# An antibody Fv against a rhodanese-related sulfurtransferase

The target was a rhodanese-related sulfurtransferase from Dokdonia: MRILLSICFLVAIVACKEKSTTPRVEVISVQEMREVLKEESVQLIDVRTRNEYASNHIKNAKNIVYQGDDWEAQIATLDKKKPVYVYCQKGGRSAKCASLLEAAGFEKVYDLKGGISQWIAQGYQVEE

The starting design was an antibody Fv: VH: EVQLQQSGTVLARPGASVKMSCEASGYTGKIYFFHWVKQRPGQGLEWIGAIEPGNGDTSYIQKFKGKAKLTAVTSTTSVYMELSSLTNEDSAVYYCTLVGSGTPFMYWGQGTLVTVSA VL: EIVLTQSPVTLSVTPGDSVSLSCRASRDVNSPLHWFQQTSHESPRLLIKYADELVSGIPSRFSGSGSGTDFTLSINSVETEDFGMYFCQQSSDDHPTFGGGTKLEIK

Predicted complex (target, then binder):
């Protein structure tokens, strides 16, 4: 009796959550990002400063500076119905940006674990 | 052409410390990592730790914490490894290797032989 | 940590033979598995990066394949300079680890 009631309650909670439990923000590994970038062009943003970006960046990344003056205008150039991939130096700024992108209505945001530092630490190529 | 030049052979007594160097020439990337690898005679390769010279960040396998210390000179492409409290277990060849953009463990130094004997 | 197990430990062949060397990981290793050659008293030499990318300047008789936990280094028509030790290495997680090596020796 008690087990059946618990199962029914959990099923109800899961059913209600299933529509809203798909995570909009997901942290992905450098390896997962590398595989994605091999197959297709994606919306990739580097939220570091302009000087950091100019020094190096992942190929095809667009620089949209975290807390930059034109953040809203810059993210408006992205397609909110397509996944967006975000990174910073080590993951701190990009985690904050991922939350801002989710709040702005982006349906899926991927945050690169360890940022561009981890990307280079695995020997993956950057533009300089 | 990228080359890593390591310091020469060390003969040391138990309990002493040794500091060895690795200098890269011809490498032009902005962000890179030096890794250090131990190889005892007739044995495989054992990772010790790594350093990012630009900011001095280091990492070590637990076995080498307190045994090895990595340092860097950011104005040059030189890194150092100091091994302390030497024992016979520390007798090995020590390699440095560089990881950078598109070049994972591509460049290796010639190795530094350390011999610890009474 | 990821443990890499190489087999066979020793592989005896005649020049001209084609061989395959195995590296098995204790858990998934996506793409950052590398293969090295080491001849006696020399530093390791990178042959294959990211499981299957031939390094510039390495002879095309070398190739790599595999994913997940099972990786293979292949040598088509072994030449006399190919004898020596071969190591696999992964760098996907905590810290890099190396396999125990396969000795390729003349029969």

Residues are numbered sequentially along each chain, with the binder's labelled VH or VL. All structures and binding effects here came from computational prediction, not from experiment.

The Fv began against the target's helix carrying Ile120, Ala121 and Gln122 and the loop that follows. VH Ile31, Phe33 and Val99 packed on that helix, while CDR-H3 and VL Tyr50 hydrogen-bonded to the loop's backbone. On the flanks, VH Asp57 paired with target Lys90, and VL Glu53 with target Arg34. This design was the first lead.

## 1. VH G102D

VH Gly102, in CDR-H3, shared a backbone hydrogen bond with target Gly123. G102D was predicted to destabilize the complex greatly. No reliable pose emerged, possibly because such a close backbone approach left little room for a side chain.

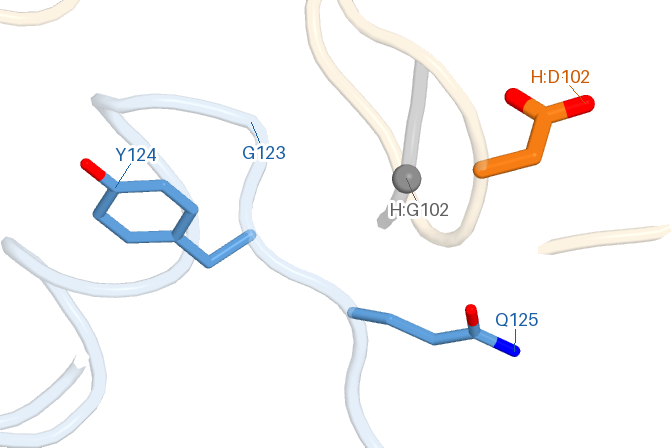
VH G102D overlaid on the earlier pose near target Gly123, Tyr124 and Gln125, with the old side chain gray, the new one orange and target residues blue. In every panel, a dashed line is a polar contact in that particular model; a bond that most other predictions lack is treated as absent in the text.

## 2. VL S31D

VL Ser31, in CDR-L1, hydrogen-bonded to target Tyr124. S31D was computed to be a strongly affinity-reducing change. The variant could not be placed with confidence, so its contacts offered no explanation.

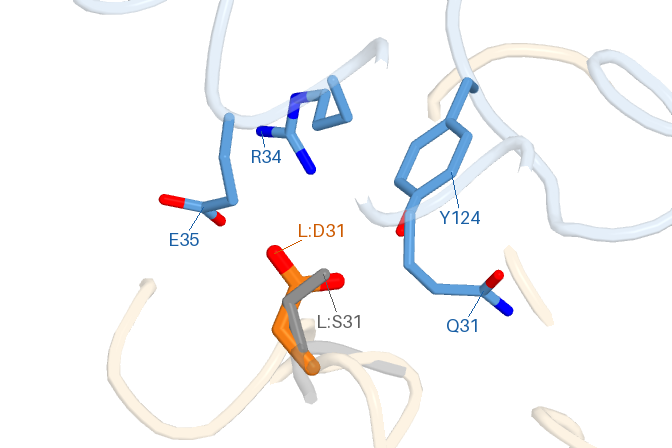
VL S31D overlaid on the earlier pose near target Gln31, Arg34, Glu35 and Tyr124.

## 3. VH S101F

VH Ser101, in CDR-H3, hydrogen-bonded to the backbone of target Val126. With S101F, the modelled hold on the target loosened sharply. The binding pose was uncertain; the lost hydroxyl and the ring's bulk may both have mattered.

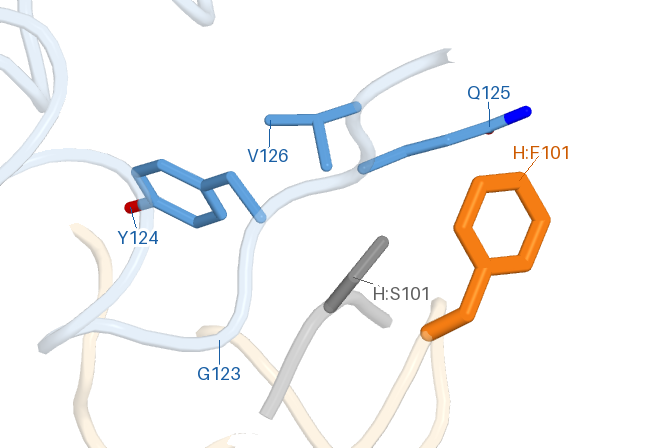
VH S101F beside target Gly123 through Val126.

## 4. VH G102M

This change put methionine at VH Gly102, the backbone partner of target Gly123. Predicted affinity went far down, and no dependable pose was found. An uncharged, flexible side chain had fared poorly too, suggesting that charge alone did not explain the aspartate result.

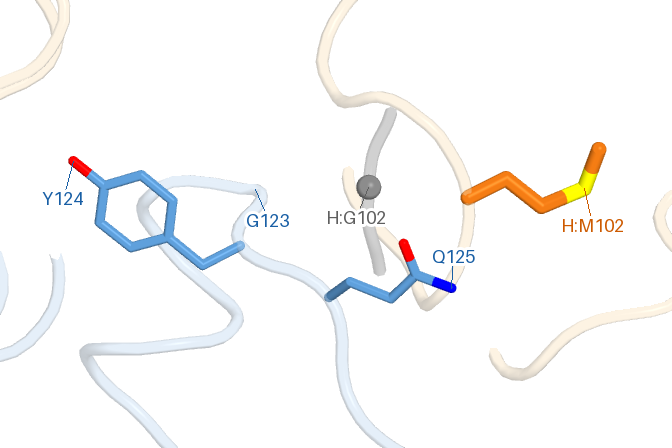
VH G102M overlaid on the earlier pose near target Gly123, Tyr124 and Gln125.

## 5. VH N55L

VH Asn55, in CDR-H2, only grazed target Lys90. N55L greatly destabilized the predicted complex. The variant had no trustworthy pose, though leucine would plausibly be a poor neighbour for a charged amine.

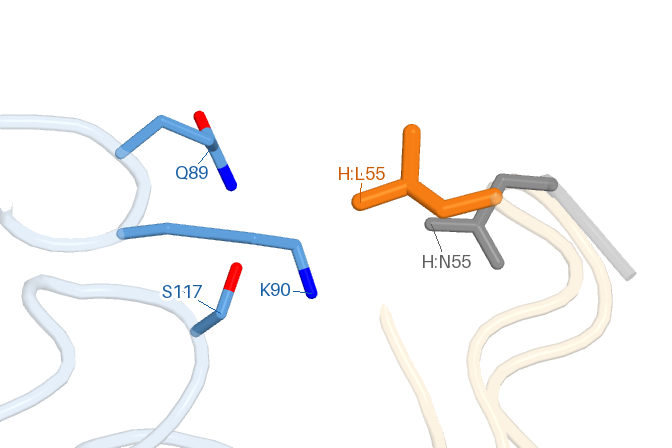
VH N55L near target Gln89, Lys90 and Ser117.

## 6. VL N30K

VL Asn30, in CDR-L1, made only slight contact with target Gln31. N30K was predicted to enhance affinity and became the current lead. The lysine packed against that glutamine, its longer side chain probably covering surface that asparagine could not reach.

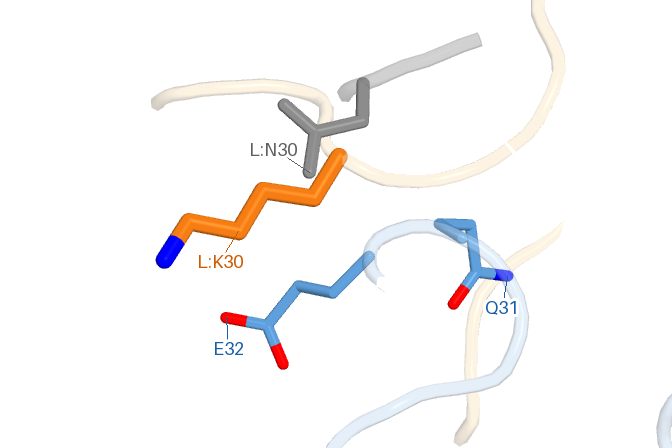
VL N30K near target Gln31 and Glu32.

## 7. VH N55D and VL S31D

In the current lead, VH Asn55 lay at the edge of target Lys90, and VL Ser31 just brushed target Gln31. With N55D and S31D together, the modelled hold tightened, and both were carried forward.

VH Asp55 formed a salt bridge with target Lys90. VL Asp31 formed one with target Arg34 and hydrogen-bonded to Tyr124, although it sat near the like-charged Glu35. Charge pairing probably helped, but neither change can be credited separately. S31D alone had fared badly in the starting design, so its effect seemed to depend on the accompanying residues.

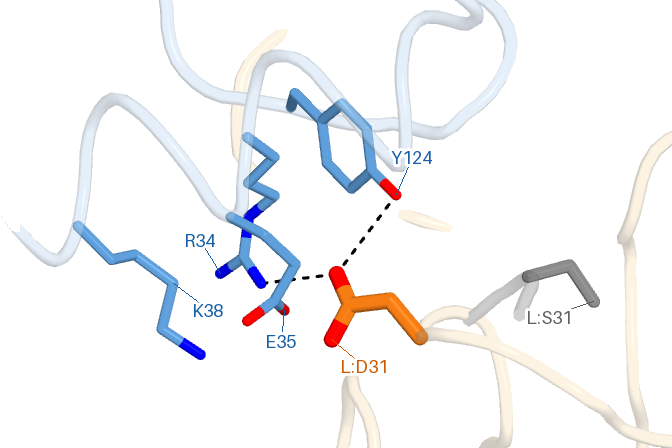
VL S31D near target Arg34, Glu35, Lys38 and Tyr124, with the earlier binder overlaid on the new pose.

## 8. VH I31Q

VH Ile31, in CDR-H1, packed against target Ile120. Under I31Q, predicted affinity went up, and this variant became the current lead.

The glutamine still packed on target Ile120, now also lay against Ser117, and hydrogen-bonded to Ser117 and Gln89. Neighbouring VH Lys30 gained packing and a backbone hydrogen bond with target Glu128. Glutamine likely suited this mixed surface by offering both a nonpolar stem and a polar tip.

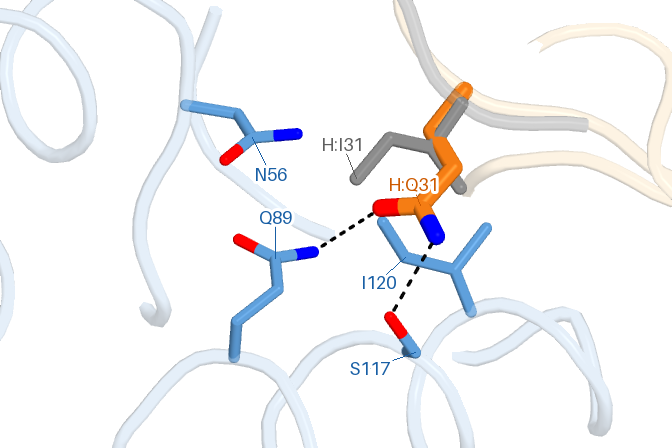
VH I31Q among target Asn56, Gln89, Ser117 and Ile120.

## 9. VL D31W and VL P32E

VL Asp31 bonded to target Arg34 and Tyr124 while lying near Glu35, and VL Pro32 rested on target Gln31. Together, D31W and P32E stabilized the modelled complex, giving a new lead.

VL Trp31 lay across target Gln31, Arg34 and Glu35 and kept the hydrogen bond to Tyr124. VL Glu32 hydrogen-bonded to target Gln31, Gln122 and Tyr124, also packing on Gln31 and Tyr124. Broader contact and relief of the repulsion near Glu35 may have outweighed the lost salt bridge and some contacts surrendered by VL Tyr50 and Ser91. The two changes were not tested apart.

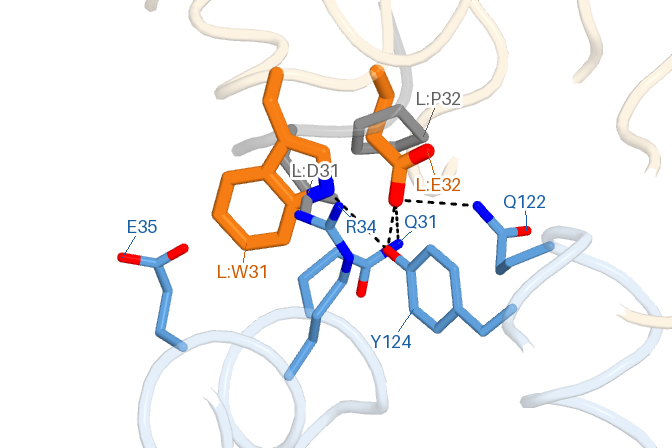
VL D31W and P32E against target Gln31, Arg34, Glu35, Gln122 and Tyr124.

## 10. VH S101Y

VH Ser101 still bonded to the backbone of target Val126. S101Y was computed to reduce affinity, so the current lead stayed.

The tyrosine hydrogen-bonded to target Asn56 and packed on Ile120, Val126 and Glu128, while VH Gly102 gained a backbone bond to target Tyr124. However, the bond to Val126 disappeared, as did VH Lys30's packing on target Glu128 and VL Trp31's bond to target Tyr124. Taken with S101F, this suggested that a ring could not replace the small serine's grip on the backbone.

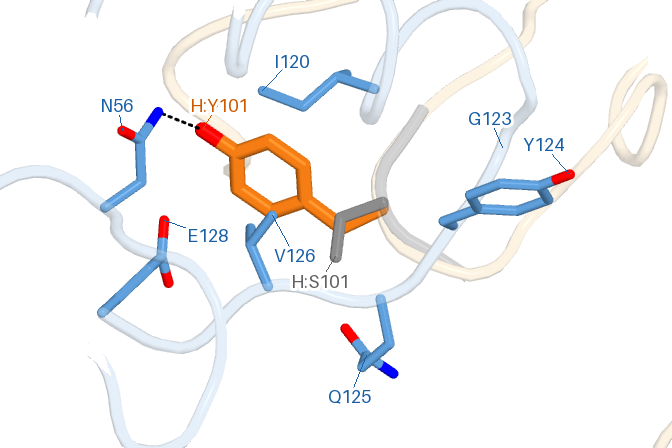
VH S101Y near target Asn56, Ile120, Val126 and Glu128.

## 11. VL Y50T

VL Tyr50, in CDR-L2, hydrogen-bonded to the backbone of target Gln122 and Gly123 and packed on Tyr124. With Y50T, the predicted hold loosened greatly.

Threonine made only a glancing contact with target Arg34, apparently too short to reach the loop. VH Gly102 gained a backbone bond to target Tyr124, but VL Lys30, Trp31 and Glu32 each lost a contact, suggesting that the tyrosine also helped seat CDR-L1.

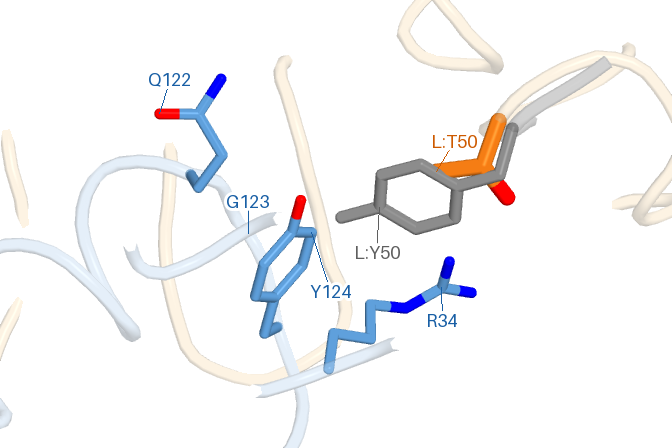
VL Y50T near target Arg34, Gln122, Gly123 and Tyr124.

## 12. VH G102R

Arginine replaced VH Gly102, which had remained bonded to target Gly123. Computed affinity went down steeply. The backbone bond survived and the arginine packed on target Gln125, so the contacts did not explain the drop. CDR-H3 may have needed glycine's conformational freedom.

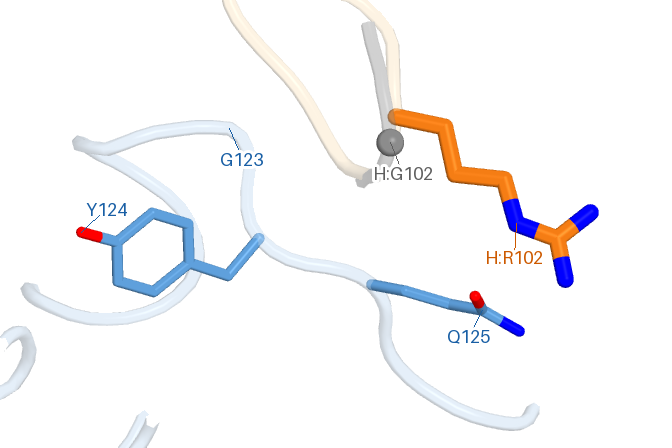
VH G102R beside target Gly123, Tyr124 and Gln125.

## 13. VH G102V

Here valine replaced the same glycine opposite target Gly123. G102V was predicted to destabilize the complex severely, and no credible pose resulted. Acidic, basic, flexible and branched replacements had all fared badly, pointing to a preference for glycine itself.

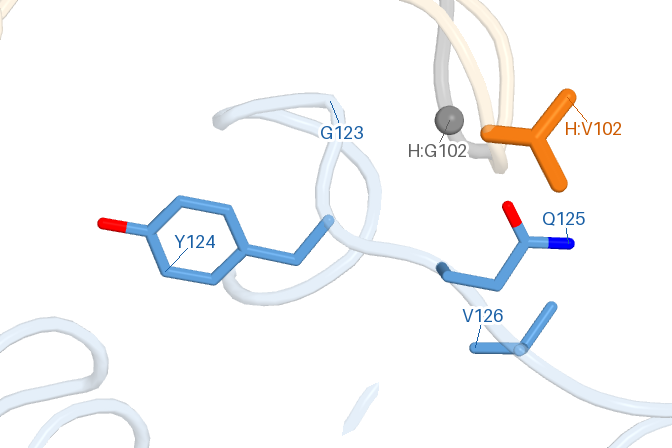
VH G102V overlaid on the earlier pose near target Gly123 through Val126.

## 14. VH T28S

VH Thr28, in CDR-H1, scarcely reached target Glu128. T28S was predicted to be roughly affinity-neutral and was not kept. Serine was just as peripheral, so the missing methyl group probably mattered little.

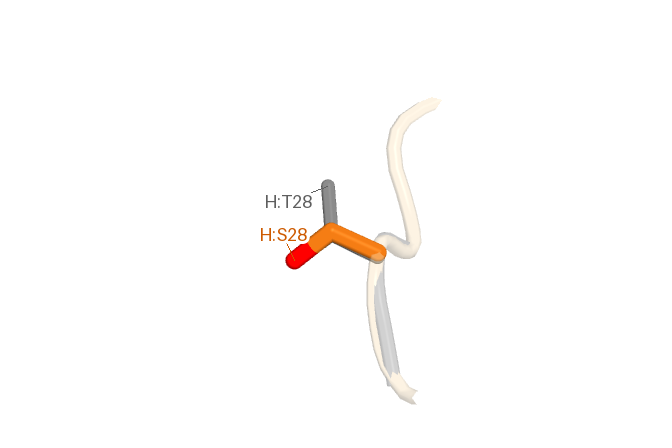
VH T28S, with no target residue close enough to be drawn.

## The final design and the target's preferences

The best design was variant 9: VH: EVQLQQSGTVLARPGASVKMSCEASGYTGKQYFFHWVKQRPGQGLEWIGAIEPGDGDTSYIQKFKGKAKLTAVTSTTSVYMELSSLTNEDSAVYYCTLVGSGTPFMYWGQGTLVTVSA VL: EIVLTQSPVTLSVTPGDSVSLSCRASRDVKWELHWFQQTSHESPRLLIKYADELVSGIPSRFSGSGSGTDFTLSINSVETEDFGMYFCQQSSDDHPTFGGGTKLEIK

It differed from the start by VH I31Q and N55D and VL N30K, S31W and P32E. It was predicted to bind far better, with a confidently modelled interface.

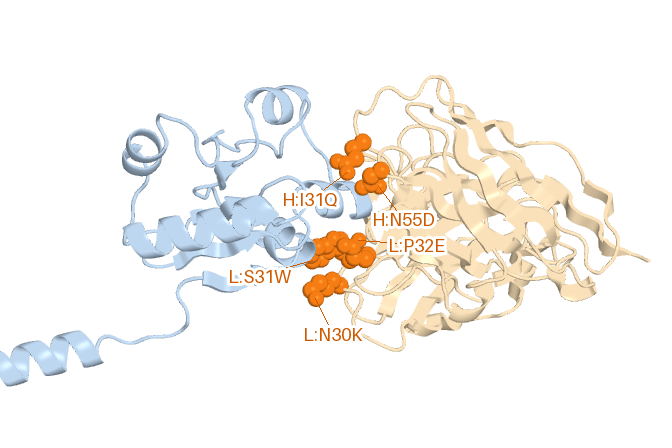
The final complex, with the target pale blue, the binder pale orange and side chains that differ from the start as orange spheres.

At the centre, the predictions favored hydrogen bonds to the target's backbone from Gln122 to Val126, supplied by glycine at VH 102, a small hydroxyl at VH 101, tyrosine at VL 50 and the backbone of VL Ser91. Beside them, VH Phe33 covered target Ile120 and Ala121, and glutamine at VH 31 combined packing with hydrogen bonding.

On the flanks, the favored design met target Lys90 with the acidic VH Glu52 and Asp55, and target Arg34 with VL Glu53. Around target Gln31, it offered a long side chain at VL 30 and an aromatic–acidic pair at VL 31 and 32.

The predictions argued against replacing VH Gly102, placing aromatic rings at VH 101, shortening VL Tyr50 or putting leucine at VH 55, and they supported aspartate at VL 31 only alongside other changes.